# Nanobody interface with an Mth938-like domain-containing protein

The starting design was a nanobody that sat against its target, an Mth938-like domain-containing protein from Candidatus Mesenet, mainly through its CDR3 loop.

Starting design: QVQLVESGGGSVQAGGSLRLSCAASGTLSNIYALGWFRQAPGKEREGVAALSTDDGRTYYADSVKGRFTVSLDNAKNTVYLQMNSLKPEDTALYYCAASDWFAPNLLSERIVDYWGQGTQVTVSA

Target sequence, possibly a single domain of the protein: MDITPIISDNKKIIDGYKEWCFIINNEEYKGSVIVFPERVVLFPELDINNMDHLLRFLNVETEVILVGTGAMHISPHLSVIDHIRKQSLSFEFMSTGAACRTYNVLLSEGRYVIAILMAI

This is the structural model for those sequences.
Amino acid sequence: MDITPIISDNKKIIDGYKEWCFIINNEEYKGSVIVFPERVVLFPELDINNMDHLLRFLNVETEVILVGTGAMHISPHLSVIDHIRKQSLSFEFMSTGAACRTYNVLLSEGRYVIAILMAI
Amino acid sequence: QVQLVESGGGSVQAGGSLRLSCAASGTLSNIYALGWFRQAPGKEREGVAALSTDDGRTYYADSVKGRFTVSLDNAKNTVYLQMNSLKPEDTALYYCAASDWFAPNLLSERIVDYWGQGTQVTVSA
């Protein structure tokens, strides 16, 4: 699909965040979320050390997966890192604020990006 | 509630300088962004300069970068906009703004929770 002449106004843009909350396209979400270009999933039980949580919504078109680890950057357990490495998965771990900024940039470049965001 | 009171507006010749002040009062502990927006006649309101109270990072619209400086005096709870090398295009009503959200784009009014009354800046050729 050529998205250059049509940038969907349905694309999910992260407007802001604060303790236990995100605003995405002027809609408030209380808790951790998974943000796709086309939808947002509330996931309050999100655990970055649970590979099933990280992989639950992944699809073959995903180019980059950003993981916001909360107020500060936190590396997941080594078992998660090893699994990611062995499967050649493109996960990038960073603070939730950095993930929000990076998601919006990548989305504006036309990339299919997913943001898995722990609330801060 | 947060109250924002601007001052320092006025008329100046092109090339001149002005310093705007915004005194913030009320419940400020959850204010994570402070900044300035402006609205010229017949134009949409646009972000000018902002700062993050968390890390002190500053953001500027391209049209003012290098000429304007935003700063915060924590002791006085006052945010300033130093405007140098003013141009007629800078003529606008300038609003102080505050937000209790962290934002990827601090110059977006989507996350603004509190507005001041505005102070007029007029730059003559």

Numbering is sequential along each chain and follows no antibody scheme. Binder Trp101 lay across the target's strands, touching Gly16, Tyr17, Lys18, Cys21, Phe22, Ile23 and Glu28. Binder Phe102 made a backbone hydrogen bond with target Tyr17, and binder Pro104 rested on the target helix at Cys100 and Arg101. Salt bridges joined binder Asp100 and Arg110 to target Lys18 and Asp15, respectively.

All structures were generated computationally, and the binding effects were predicted from them rather than measured.

## CDR3 along the target strands

Round 1 made the edits F102R and P104M, and the design was predicted to bind far better than the start. Arg102 kept the backbone bond to target Tyr17 but lost contact with Ile120. Met104 still touched the helix, now also packed against target Ile14 through Tyr17, and made a backbone hydrogen bond with Asp15. Unlike proline, methionine offers a backbone NH and a long, flexible side chain, which plausibly helped, although neither edit was tested alone. Binder Arg57 no longer sat near the like charge of target Arg101, while the Lys18 bridge was lost. This design became the parent sequence, the basis for further edits.

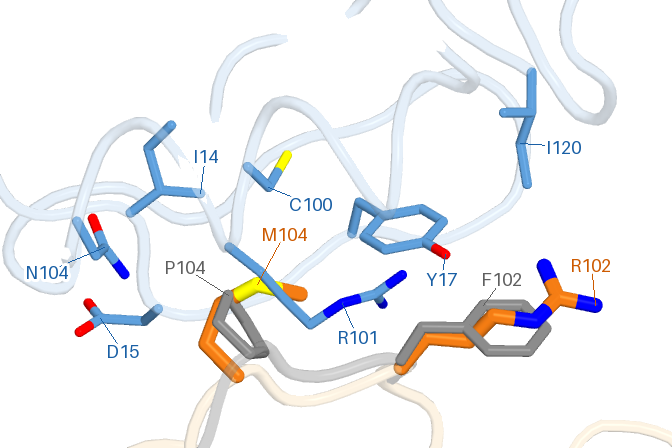
P104M and F102R, with old side chains gray, new ones orange, and target residues including Asp15, Tyr17 and Arg101 blue. Only one of the repeated predictions is pictured each time, with dashes for its possible hydrogen bonds; only those that persist from model to model count as bonds in the text.

Round 2 introduced Y32K and D100E, with a positive predicted effect. Asp100 had only grazed target Lys18, whereas Glu100 formed a salt bridge with it, probably thanks to its longer reach. Binder position 32, in CDR1, had no lasting target contact before or after. Both edits were carried forward.

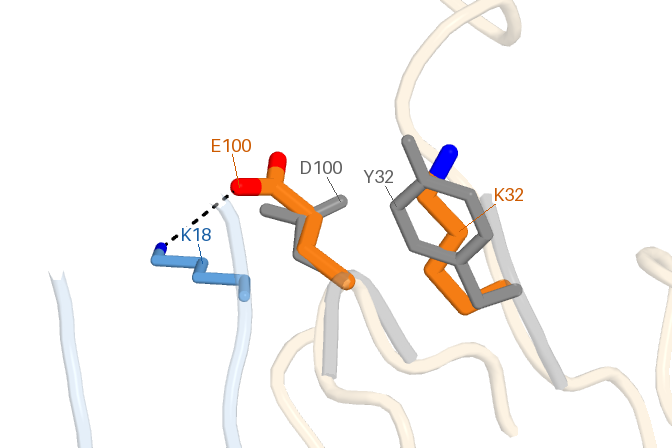
D100E and Y32K, shown with target Lys18.

With W101T and I111N, round 3 was predicted to bind far worse than the parent sequence. Thr101 retained only target Gly16 and Tyr17 from the tryptophan's broad footprint, and Asn111 merely brushed target Asp15, where isoleucine had packed. The Lys18 bridge also disappeared. Small polar side chains apparently could not replace the lost packing, and neither edit was kept.

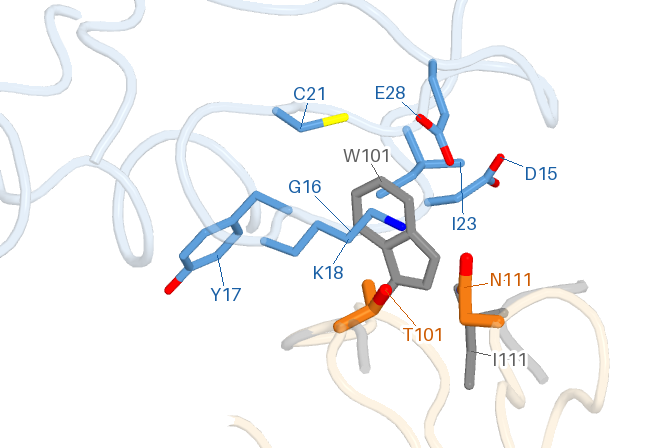
W101T and I111N among target residues including Asp15, Tyr17, Lys18 and Ile23.

## Around target Asp15 and Tyr17

Round 4 tried M104D and R110E, and the predicted effect was strongly negative. The binder shifted, and Asp104 packed only against target Arg101, without the backbone bond to Asp15. Glu110 touched target Asn26 but put a negative charge beside Asp15, where arginine had formed a salt bridge. Repulsion and lost packing probably both contributed. The parent sequence stayed unchanged.

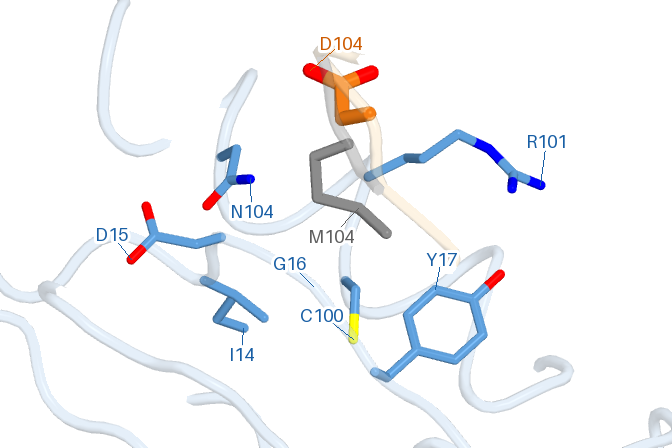
M104D with target Ile14 through Tyr17, Cys100 and Arg101.

In round 5, R102P and A103P gave a design predicted to bind far worse. Pro102 still packed against target Tyr17 but lost the backbone hydrogen bond, consistent with proline's missing NH. Pro103 lacked alanine's light contact with target Asp15 and Gly16. The binder settled differently, with Trp101 trading target Cys21 and Phe22 for Glu19 and Ile120, and the Lys18 salt bridge broke. The pair was dropped.

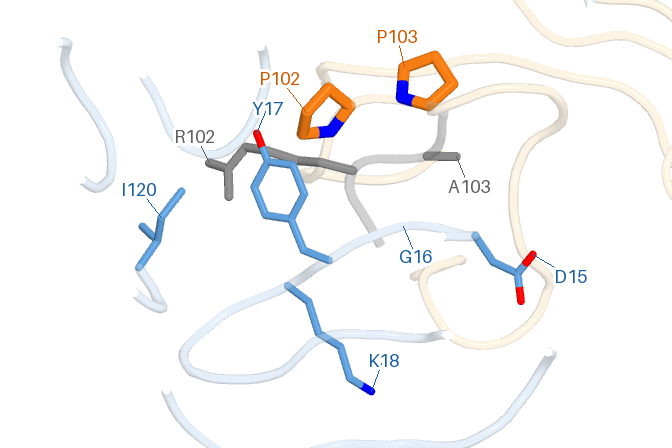
R102P and A103P near target Asp15 through Lys18 and Ile120.

Round 6 combined N30S, A103P, L106P and I111V, and was predicted to bind better. Val111 added target Ile23 to the Asp15 contact that isoleucine had made. Pro103 skimmed the target as alanine had, and binder positions 30 and 106 still made no steady contact. Elsewhere, binder Lys32 and Arg102 gained salt bridges with target Glu19, perhaps because the prolines shaped the loop favorably. The tolerance of Pro103 here suggested that R102P had been the larger problem in round 5. All four edits entered the parent sequence.

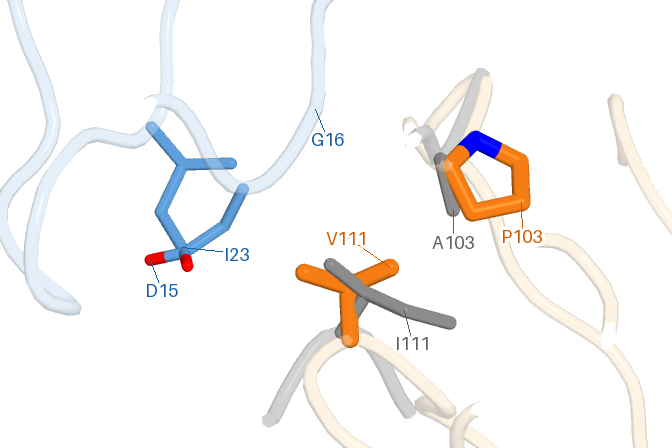
I111V and A103P with target Asp15, Gly16 and Ile23.

Round 7 restored starting residues through R102F, P103A, M104P and V111I, and the predicted effect was strongly negative. Phe102 regained target Ile120 but could not pair with Glu19. Pro104 lost the backbone bond and the packing along target Asp15 through Tyr17, and Ile111 lost target Ile23. Ala103 made only glancing contacts, and the Lys18 bridge was absent. The result agreed with round 1, and the reversions were discarded.

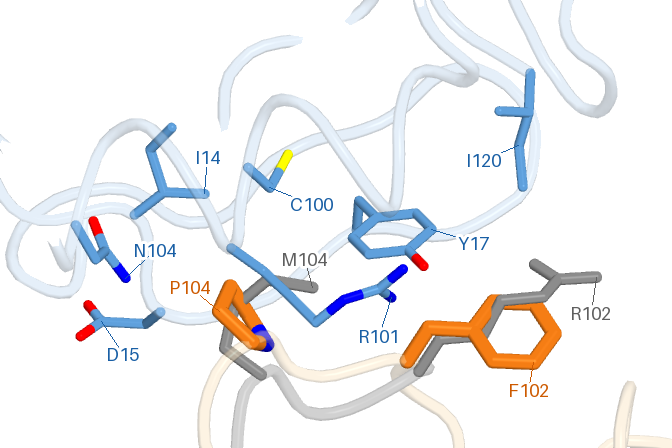
M104P and R102F beside target residues including Asp15, Tyr17, Arg101 and Ile120.

## Target Glu19 and the surface between strand and helix

The round 8 edits, K32R and R102S, were predicted to make binding worse. Both positions lost their salt bridges to target Glu19. Arg32 lay against target Lys18 instead, while Ser102 preserved the backbone bond and packing with target Tyr17. Keeping a positive charge at binder position 32 was apparently not enough to hold Glu19 in this combination. Neither edit was retained.

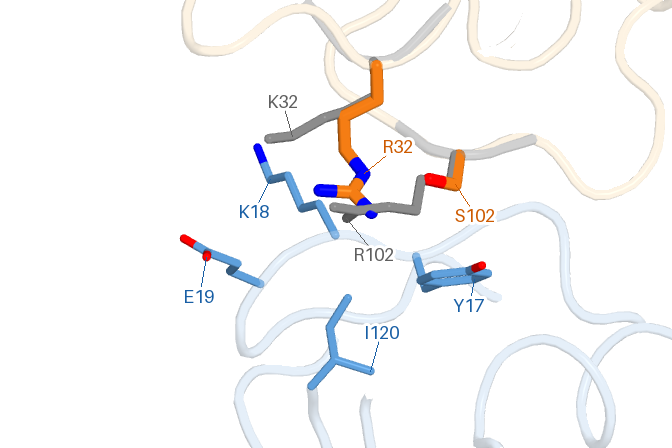
R102S and K32R with target Tyr17, Lys18, Glu19 and Ile120.

Round 9 tested W101F and M104F, and the variant was predicted to bind far worse. Phe101 picked up target Asp15 and Gly16 but lost Tyr17, Cys21, Phe22 and Glu28. Phe104 kept methionine's contacts and added target Gly97. Binder Glu100 and Arg102 lost their salt bridges, suggesting that the exchanged rings seated the loop less well. The parent sequence was kept.

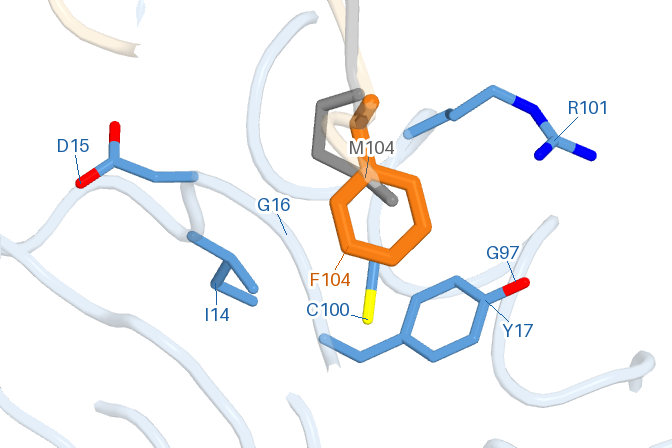
M104F against target Ile14 through Tyr17, Gly97, Cys100 and Arg101.

For K32Y, P103A, M104F and P106L in round 10, the predicted effect was strongly negative. Contacts at binder positions 103 and 104 were essentially unchanged, and 106 still had none that lasted. However, Tyr32 lost lysine's bridge to target Glu19, as did binder Arg102, and Val111 came away from target Ile23. Lost charge pairing was a plausible cause, though phenylalanine's share could not be separated. These edits were set aside.

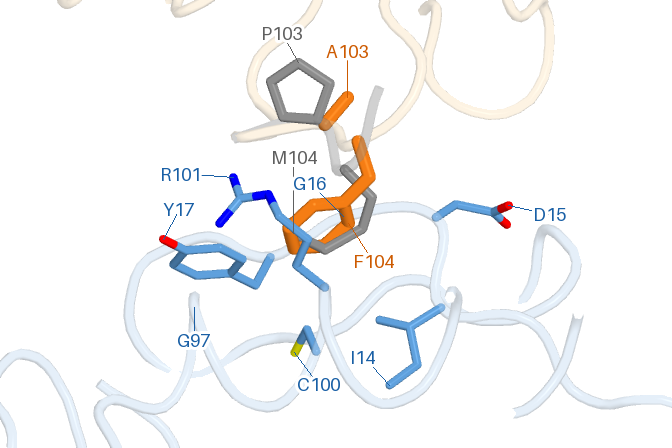
M104F and P103A with target residues including Asp15, Gly16, Cys100 and Arg101.

## Polar contacts and packing across the strands

Round 11 made R110N and D113S, giving a design predicted to bind better. Asn110 hydrogen-bonded to target Asp15 in place of arginine's salt bridge and packing, while binder position 113 had no steady contact in either form. The contacts alone did not explain the gain, although a shorter side chain may cost less to hold in place. Both edits joined the parent sequence.

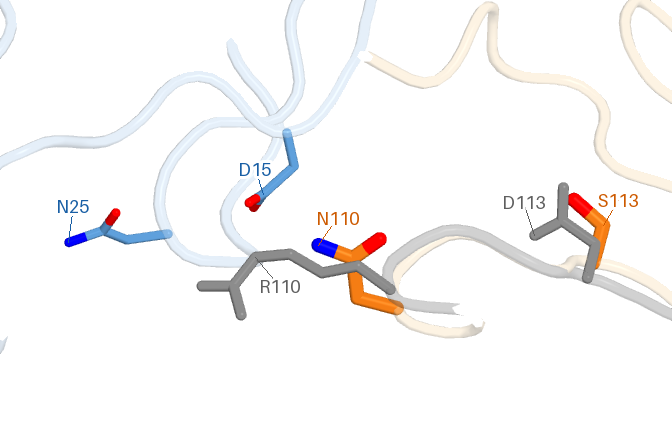
R110N and D113S, shown with target Asp15 and Asn25.

W101D and P103N followed in round 12, with a strongly negative predicted effect. The variant could not be placed reliably on the target, so its contacts were unknown. Replacing a broad aromatic ring with a small charged group probably removed central packing, though losing the rigid proline may also have mattered. Neither edit went forward.

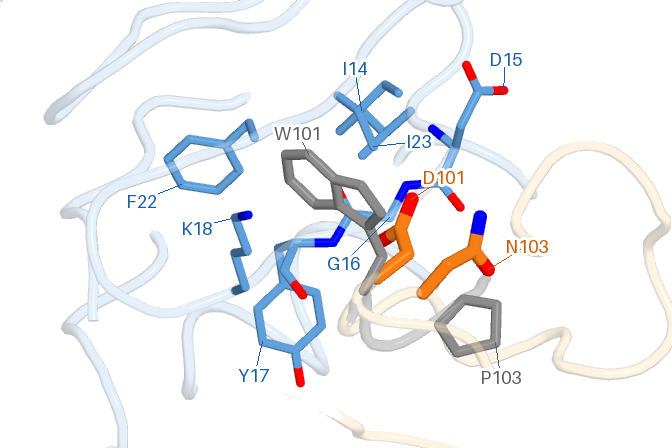
W101D and P103N laid onto the parent sequence's pose, near target Tyr17, Lys18, Phe22 and Ile23.

Round 13 carried E100D, W101F, M104F and N110R, and was predicted to bind far worse. Asp100 fell short of bridging target Lys18, Phe101 again covered less of the strands, and the bridges to target Glu19 vanished. Phe104 kept its backbone bond and Arg110 regained a salt bridge with target Asp15, but these apparently did not compensate. The parent sequence remained as it was.

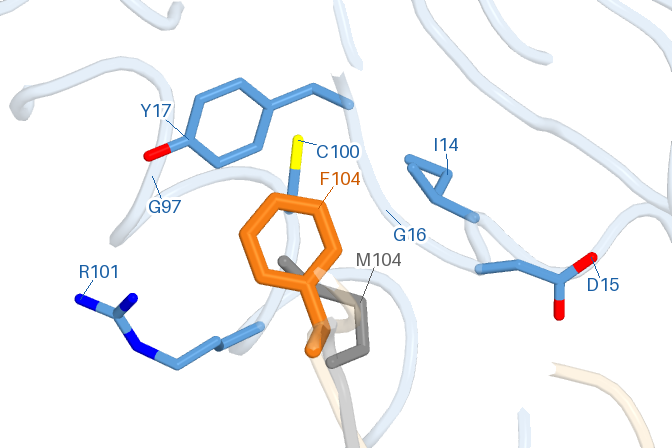
M104F among target residues including Ile14, Tyr17, Gly97 and Arg101.

In round 14, the predicted effect of K32L and P103N was strongly negative. Leu32 only brushed target Lys18 and had no charge to offer Glu19, which also lost its bridge from binder Arg102. Asn103 made little contact, like proline before it. Lost charge pairing, a looser loop or both could account for the result. The edits were dropped.

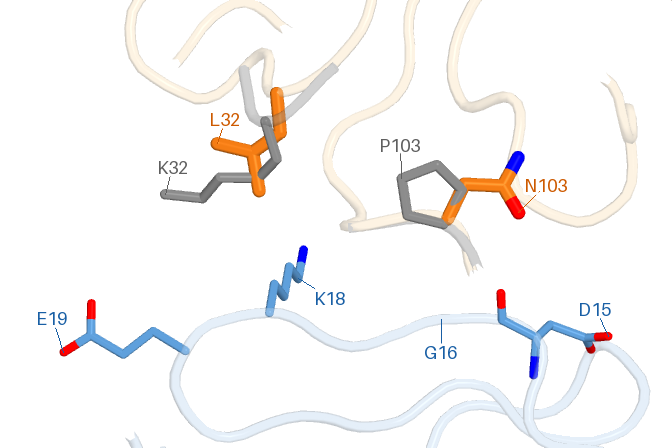
K32L and P103N with target Asp15, Gly16, Lys18 and Glu19.

Round 15 paired R102F with V111N, and the design was predicted to bind far worse. Phe102 held target Tyr17 but gave up Glu19, while Asn111 lost valine's packing on target Asp15 and Ile23. Binder Trp101 slipped off target Tyr17 and Cys21, and the Lys18 bridge broke. Binder Arg57 again approached target Arg101, as in the other Phe102 designs, suggesting effects beyond the edited sites. Neither edit was kept.

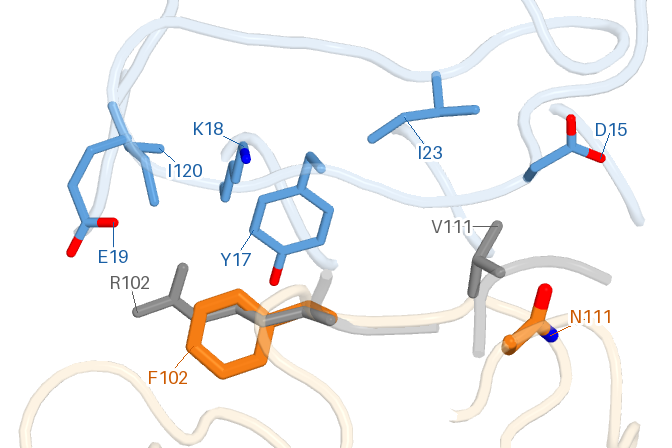
R102F and V111N with target residues including Asp15, Tyr17, Glu19 and Ile23.

## The whole interface

The best design came from round 11 and was predicted to bind far better than the start. It carried N30S, Y32K, D100E, F102R, A103P, P104M, L106P, R110N, I111V and D113S.

Final design: QVQLVESGGGSVQAGGSLRLSCAASGTLSSIKALGWFRQAPGKEREGVAALSTDDGRTYYADSVKGRFTVSLDNAKNTVYLQMNSLKPEDTALYYCAASEWRPMNPLSENVVSYWGQGTQVTVSA

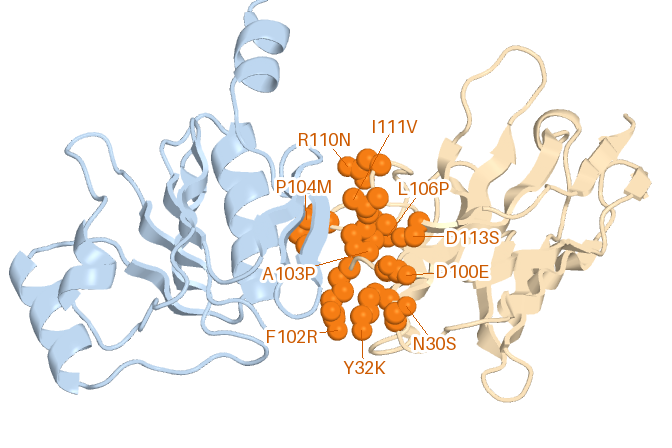
The final complex, with the target pale blue, the binder pale orange and side chains that differ from the start as orange spheres.

Because edits always came in groups, the preferences at single positions are inferences. The predictions favored a binder with a large aromatic Trp101 across the target strands, a flexible, nonpolar Met104 between strand and helix, and backbone hydrogen bonds from positions 102 and 104 to target Tyr17 and Asp15. Around this core they favored complementary charges, with binder Glu100 reaching target Lys18, and binder Lys32 and Arg102 meeting target Glu19. A neutral hydrogen-bonding Asn110 suited target Asp15, and a compact, nonpolar Val111 suited target Ile23.

The predictions disfavored binders with smaller residues at 101, uncharged residues at 32 or 102, acids at 104 and 110, phenylalanine at 104 or asparagine at 111. They accommodated proline at 103 and 106, but favored keeping it away from 102 and 104, where the binder's backbone paired with the target.